# Mutating a minibinder against a TRASH domain-containing protein

The target is a TRASH domain-containing protein from Thermoprotei.

Target sequence: MKIIVNGKEAGTKETGCAICGSDWGSYYAKVDGEELFFCCDICAKEFSNMIQEVKNRTNWNKIDEVNIRGNWSMGRHVMARSGVQRYYFYITFDEDGNIRTFKPE

Starting binder sequence: GMADRIAEFFEGMLAHMEGEEAELVSDAKKKIMKAMKKGKGAAKKALREVIEEFKEKAPKKRKHLFHEMVAQLKDWIEELEQ

A model of the two together, with the target as the first chain:
């Protein structure tokens, strides 16, 4: 999966957290069979919940790319891609990493 | 500009904070905003100091917010350098 956060590659120790871009932290979790870097367990839960929600709404089997812009407080604008198909949405999370708002755009 | 974006970012975070957490972040906002008025050099120095303060003083509760704030502070330093 290709991951962009606020204009920068993300999802590895070298590139930063897959949801927020921070290089501060040391949490790893599998999402769709791929081990990704996160700053903490809450960010990993946010990302996993987001990926599952996109799959549920689109019926996609695989997500090839996500492009995330924004932050926790103001919310995140996301483009998800599977092949040539794109899905745009706005998402917010509670303090425990559960989805609070999900709005297709 | 950048100063407006910095202020908006911190106000957004502060809207979800109380007590010692809010004091830490509010003090950081004030320090950065004052430094922005002095120029890029002062602004970068303040941003670096706030990063270190957050890494040292951030509460374990809600750590993901502080991780993200540090990421944003680093992005602003890079923007000021380029």
């Amino acid at each position: 999966m290709k991951i962009i956060v606020n204009g920068k590659e993300a999802g590895t120790k070298e590139t930063g957290c897959a949801i927020c871009g921070s290089d501060w932290g040391s949490y790893y979790a599998k999402v769709d069979g791929e081990e990704l870097f996160f700053c903490c367990d809450i960010c990993a839960k946010e990302f996993s919940n987001m990926i599952q929600e996109v799959k549920n709404r689109t019926n996609w089997n695989k997500i090839d790319e996500v492009n995330i812009r924004g932050n926790w407080s103001m919310g995140r604008h996301v483009m998800a891609r599977s092949g040539v198909q794109r899905y745009y949405f706005y998402i917010t999370f509670d303090e425990d990493g559960n989805i609070r708002t999900f709005k297709p755009e | 500009g950048m100063a407006d974006r910095i202020a908006e970012f911190f106000e957004g975070m502060l809207a979800h904070m109380e007590g010692e957490e809010a004091e830490l972040v509010s003090d950081a906002k004030k320090k950065i905003m004052k430094a922005m008025k002095k120029g890029k050099g002062a602004a970068k120095k303040a941003l670096r100091e706030v990063i270190e303060e957050f890494k040292e003083k951030a509460p374990k509760k809600r750590k993901h917010l502080f991780h993200e704030m540090v990421a944003q502070l680093k992005d602003w330093i890079e923007e000021l350098e380029q």

All structures and binding effects here are computed, and however plausible, none has been measured.

## The face of helix 4

On the binder's helix 4, Val70 rests against the target's Trp24 and Lys74 forms a salt bridge with its Asp23. Do Val70→Ile and Lys74→Ile weaken predicted binding?

Result: Yes, it is far weaker, and no reliable complex emerges. Losing the charge pair or crowding Trp24 could each be responsible. The starting design remains the current lead.

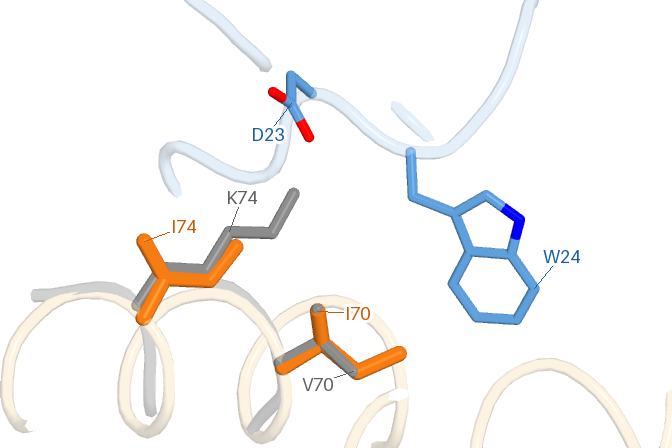
Val70→Ile and Lys74→Ile near the target's Asp23 and Trp24, with old side chains gray, new ones orange and target residues blue. Throughout, dashed lines are the polar contacts of just the one model drawn; some don't hold up in repeat predictions, and the text doesn't count them.

The binder's His67 hydrogen-bonds with the target's Ser22 and Trp24, and touches Trp24 and Cys39. Its neighbour Glu68 contacts the target's Cys20 and Asn71, hydrogen-bonds to the Trp72 backbone and pairs with Arg76. Would His67→Met and Glu68→His leave predicted binding unaffected?

Result: No, it drops. Met67 lies against the target's Trp24, Cys39 and Cys40 but makes neither hydrogen bond. His68 touches Trp72 and hydrogen-bonds to Glu46 and Arg76, without the salt bridge. Elsewhere, helix 1 gains contacts while the binder's Lys63 and Asp75 lose theirs. The new interactions apparently cannot replace the original polar network.

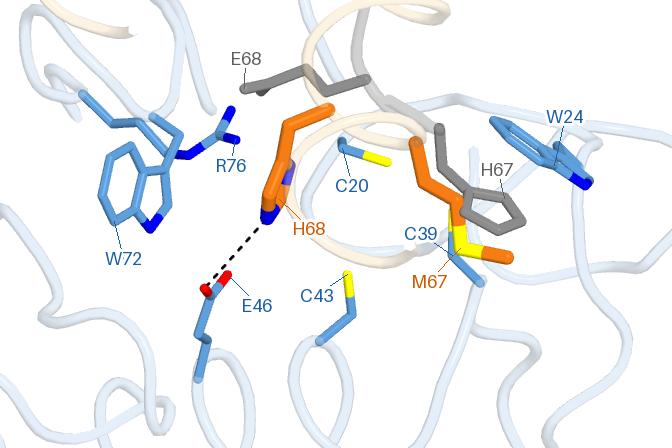
His67→Met and Glu68→His with the target's Trp24, Cys39, Glu46, Trp72 and Arg76.

Does Glu68→Ile alone, at the residue that pairs with the target's Arg76, enhance predicted binding?

Result: No, it greatly reduces it, leaving no dependable binding arrangement. Isoleucine can neither accept a hydrogen bond nor balance arginine's charge, so the carboxylate probably anchors this site.

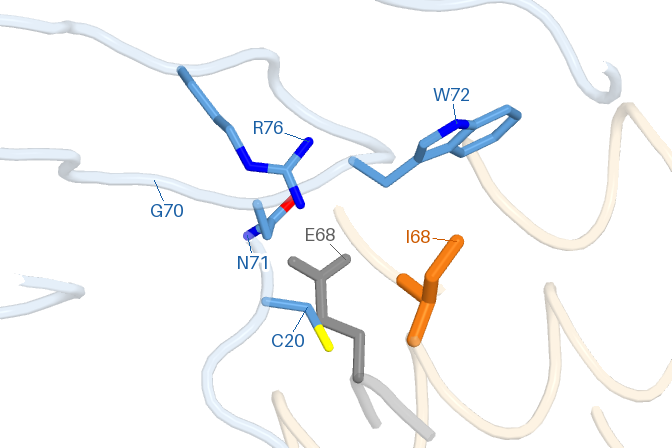
Glu68→Ile near the target's Cys20, Asn71, Trp72 and Arg76.

Is Val70→Phe, which enlarges a side chain touching the target's Trp24, a predicted improvement?

Result: No, a regression. Phe70 still touches Trp24 but gains no other partner. The space may simply suit a small side chain.

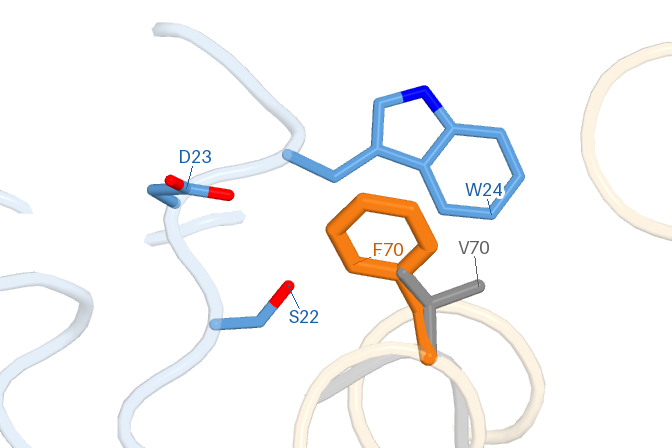
Val70→Phe beside the target's Ser22, Asp23 and Trp24.

The binder's His64 sits against the target's Ile42, and Ala71 against its Ser22. How do His64→Leu and Ala71→Gln affect the predicted favourability of binding?

Result: It falls sharply, and the binder's placement becomes uncertain. Glutamine may be too large where alanine fitted, or leucine may be a poor substitute for a flat ring.

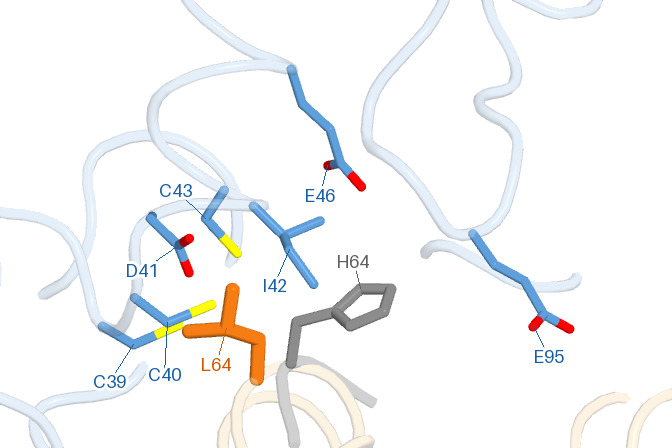
His64→Leu, laid onto the earlier design's pose, near the target's Cys40, Ile42 and Glu95.

## Around the target's tryptophans and Lys8

The binder's Phe54, on helix 3, only grazes the target's Trp24, while Leu65 on helix 4 leans on its Trp72. Do Phe54→Asp and Leu65→Arg make a weaker predicted binder?

Result: Yes, much weaker, with no trustworthy complex. Both mutations put charges in place of hydrophobic groups, which could disturb the interface or the binder's own packing.

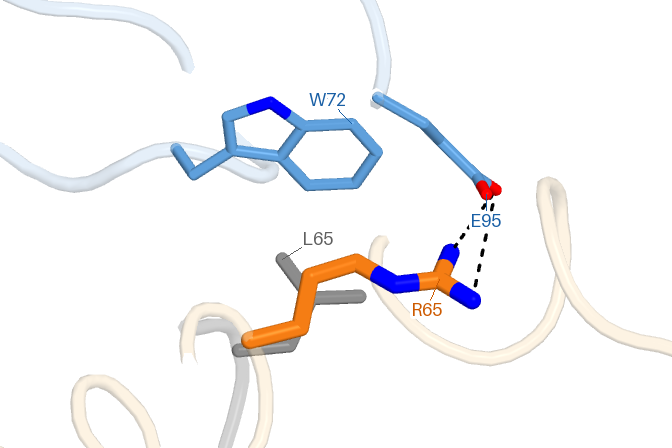
Leu65→Arg near the target's Trp72 and Glu95.

Glu78, late in the binder's helix 4, forms a salt bridge with the target's Lys8. Is it true that Glu78→Lys leaves predicted binding unaffected?

Result: Yes, essentially, although two positive charges now lie close together. Flexible, solvated lysines may tolerate this, and the original bridge seems to contribute little. The current lead stays.

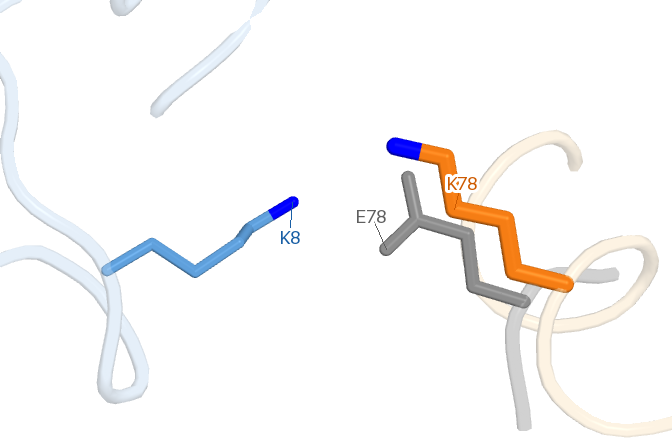
Glu78→Lys beside the target's Lys8.

Does Phe54→Ile, at the position that just brushes the target's Trp24, enhance predicted binding?

Result: Yes, it does, and this design becomes the current lead. Ile54 settles against Trp24, while the binder's Met13 loses contact with the target's Ser73. A smaller side chain that is still hydrophobic may fit better between the binder's helices and the tryptophan.

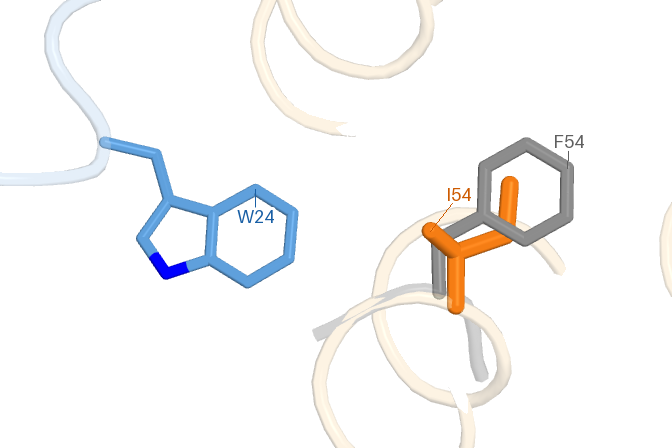
Phe54→Ile beside the target's Trp24.

The binder's Glu68 and Glu78 pair with the target's Arg76 and Lys8, respectively. Do Glu68→Arg and Glu78→Ala improve predicted binding?

Result: No, this is a severe regression, and no convincing complex forms. Since position 78 tolerates even charge reversal, the likelier cause is Arg68 facing the target's positive Arg76.

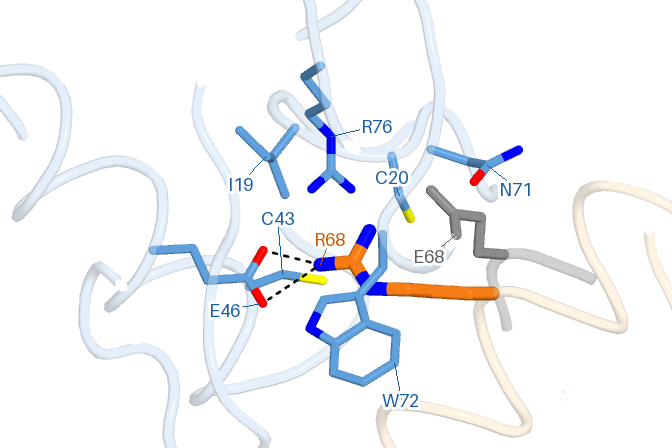
Glu68→Arg near the target's Cys20, Glu46, Trp72 and Arg76.

The binder's Glu20, on helix 2, has no lasting target contact, while His64 touches the target's Ile42. How does the predicted favourability of binding respond to Glu20→Lys and His64→Phe?

Result: It goes up, and both mutations join Ile54 in the current lead. Phe64 reaches the target's Ile42, Trp72 and Glu95, whereas Lys20 still finds no partner. A nonpolar ring filling this patch is a plausible explanation, but neither mutation is tested alone. Ile54 loses its Trp24 contact, so that contact may not be the whole reason for its earlier benefit.

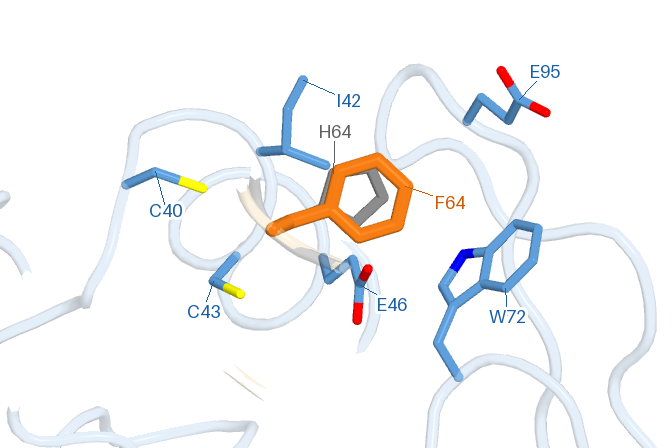
His64→Phe among the target's Ile42, Trp72 and Glu95.

With the binder's Phe64 against the target's Ile42, Trp72 and Glu95, and Glu78 paired with its Lys8, do Phe64→Ile and Glu78→Tyr weaken predicted binding?

Result: Yes, drastically, and the binder finds no well-defined position. Both designs with an aliphatic residue at 64 fare badly, suggesting that ring shape matters, though each carries a second mutation.

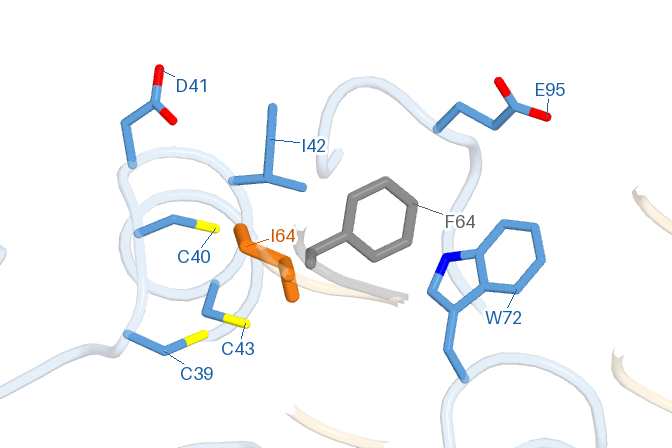
Phe64→Ile, laid onto the earlier design's pose, near the target's Ile42, Trp72 and Glu95.

## Helices 2 and 3, and the middle of helix 4

Ile32, on the binder's helix 2, makes no persistent target contact. Would Ile32→Val leave predicted binding unaffected?

Result: No, it drops. Val32 makes no such contact either, so the interface offers no explanation. Removing a carbon may loosen the binder's internal packing.

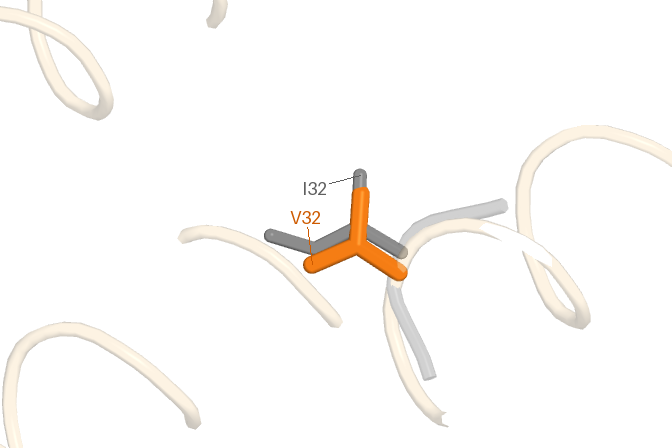
Ile32→Val, with no target residue close enough to draw.

The binder's His67 hydrogen-bonds with the target's Ser22 and Trp24, and Glu78 pairs with its Lys8. Do His67→Trp and Glu78→Gln enhance predicted binding?

Result: No, they reduce it greatly, and the complex is no longer reliably modelled. Position 67 is the likelier cause: tryptophan is much bulkier and may be unable to reproduce histidine's hydrogen bond to the Trp24 backbone.

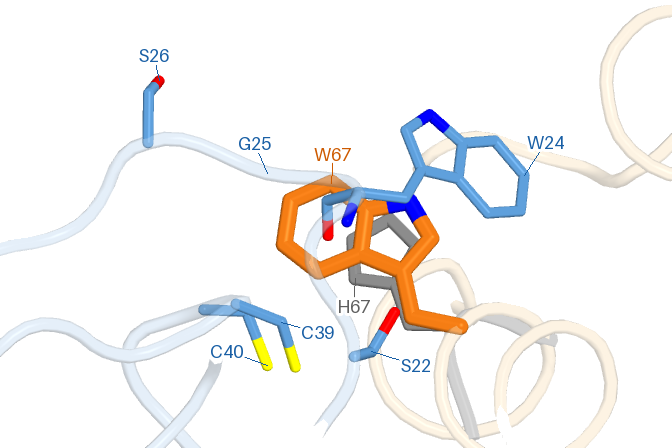
His67→Trp, laid onto the earlier design's pose, near the target's Ser22, Trp24 and Cys39.

Glu56, on the binder's helix 3, has no regular partner on the target. Does Glu56→Ala represent a predicted improvement?

Result: No, it is neither better nor worse, and is not kept. Ala56 also stays clear of the target, and both residues generally suit a helix.

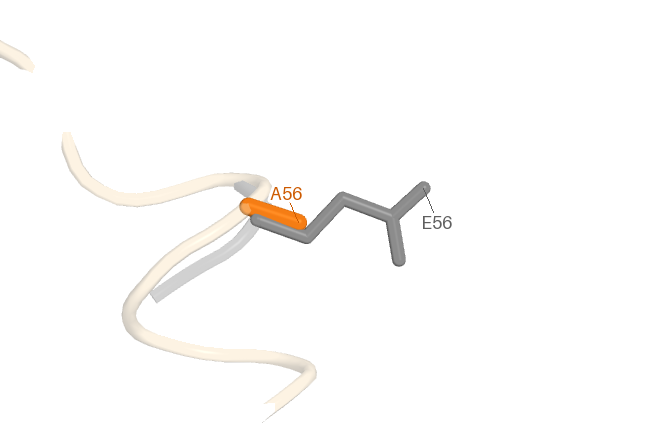
Glu56→Ala, with no target residue within drawing range.

Glu23, on the binder's helix 2, also lies off the interface. How does Glu23→Lys affect the predicted favourability of binding?

Result: It is essentially unaffected, so the current lead stands. Lys23 gains no contact and is probably too distant for its charge to matter.

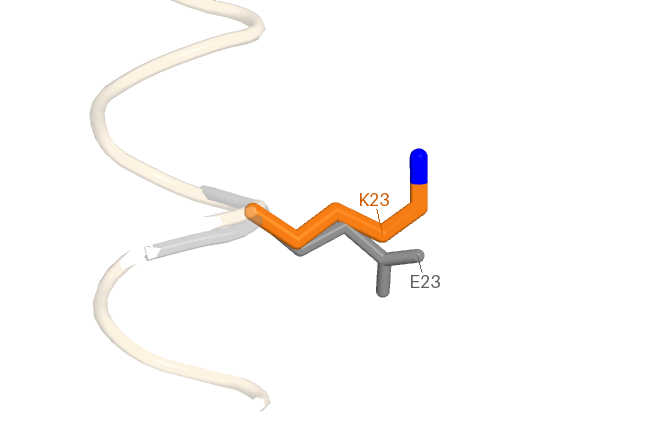
Glu23→Lys, with no target residue near enough to show.

## The loop, helix 1 and the end of helix 4

Arg62, in the loop before the binder's helix 4, lies against the target's Glu95 and forms a salt bridge with it. Asp75 pairs with the target's Lys8. Do Arg62→Tyr and Asp75→Val make a weaker predicted binder?

Result: Yes, a weaker one. Neither new residue holds a target contact, although the binder's Ile54 touches the target's Trp24 again. Losing two charge pairs probably explains the decline, but their shares cannot be separated.

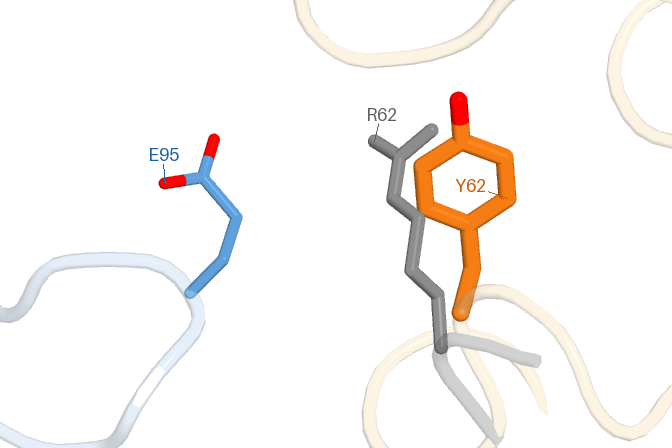
Arg62→Tyr near the target's Glu95.

Ala7, on the binder's helix 1, makes no sustained target contact. Is it true that Ala7→Arg leaves predicted binding unaffected?

Result: Yes, essentially, and it is not carried forward. The longer side chain finds no partner and presumably extends into solvent.

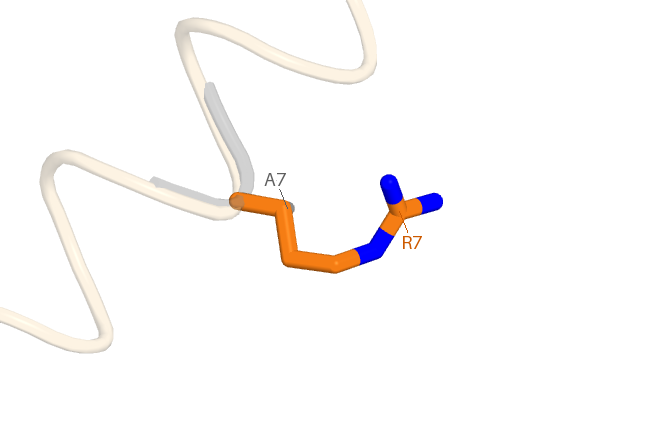
Ala7→Arg, with no target residue close enough to draw.

Does Asp75→Asn, which neutralises a binder residue paired with the target's Lys8, enhance predicted binding?

Result: No, it is about the same, and the current lead keeps Asp75. Asn75 hydrogen-bonds to Lys8, suggesting that a polar partner suffices without a full charge.

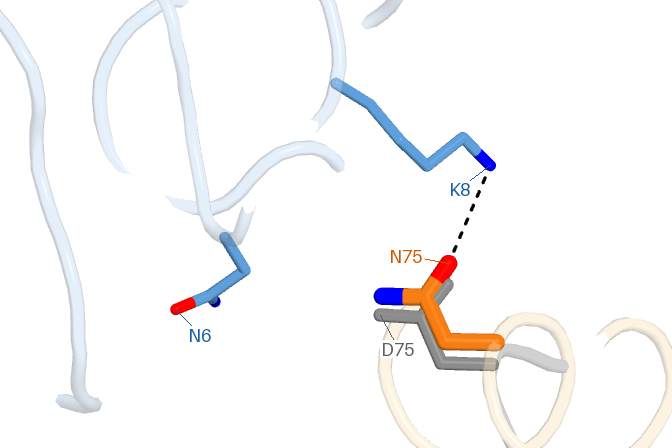
Asp75→Asn near the target's Asn6 and Lys8.

Phe9, on the binder's helix 1, rests on the target's Asn71. Is Phe9→Thr a predicted improvement?

Result: No, it is neither better nor worse, and is set aside. Thr9 only skims the target's Asn71 and Met74, so the ring's contact appears dispensable.

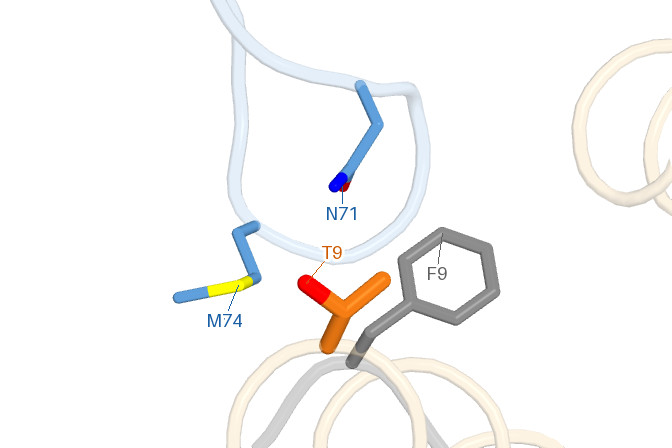
Phe9→Thr near the target's Asn71 and Met74.

## What the target wants from a binder

The best design carries Glu20→Lys, Phe54→Ile and His64→Phe. It is predicted to bind far better than the starting design, with a confidently modelled interface.

Final binder sequence: GMADRIAEFFEGMLAHMEGKEAELVSDAKKKIMKAMKKGKGAAKKALREVIEEIKEKAPKKRKFLFHEMVAQLKDWIEELEQ

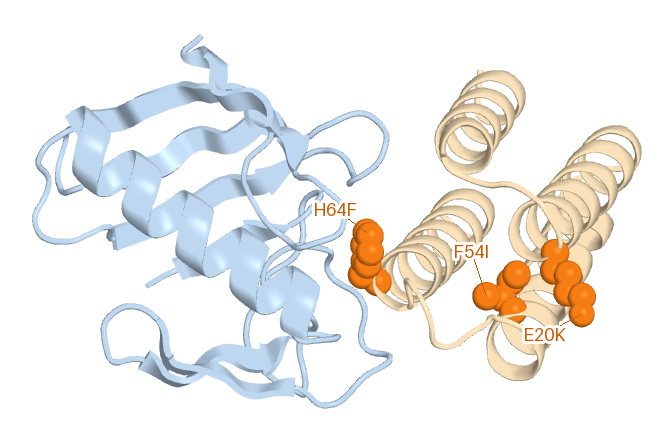
The final complex, with the target pale blue, the binder pale orange and side chains that differ from the start as orange spheres.

The predictions favour an interface carried by the binder's helix 4. The clearest requirement is glutamate at 68, meeting the target's Arg76 and Trp72 backbone. Evidence from paired mutations also supports histidine at 67 for the target's Ser22 and Trp24, and phenylalanine at 64 for its Ile42, Trp72 and Glu95. Beside the target's Trp24, compact hydrophobic residues do best: valine at 70 and isoleucine at 54.

The binder's Arg62, Leu65, Ala71 and Lys74 are worth retaining, though none is tested alone, and Ile32 matters despite lying off the interface. There is more freedom at binder positions 7, 9, 23, 56 and 78, and 75 accepts a neutral polar residue. The predictions argue against hydrophobic or positive residues at 68 and added bulk at 70, and more tentatively against aliphatic residues at 64, a large ring at 67, or charges at 54 and 65.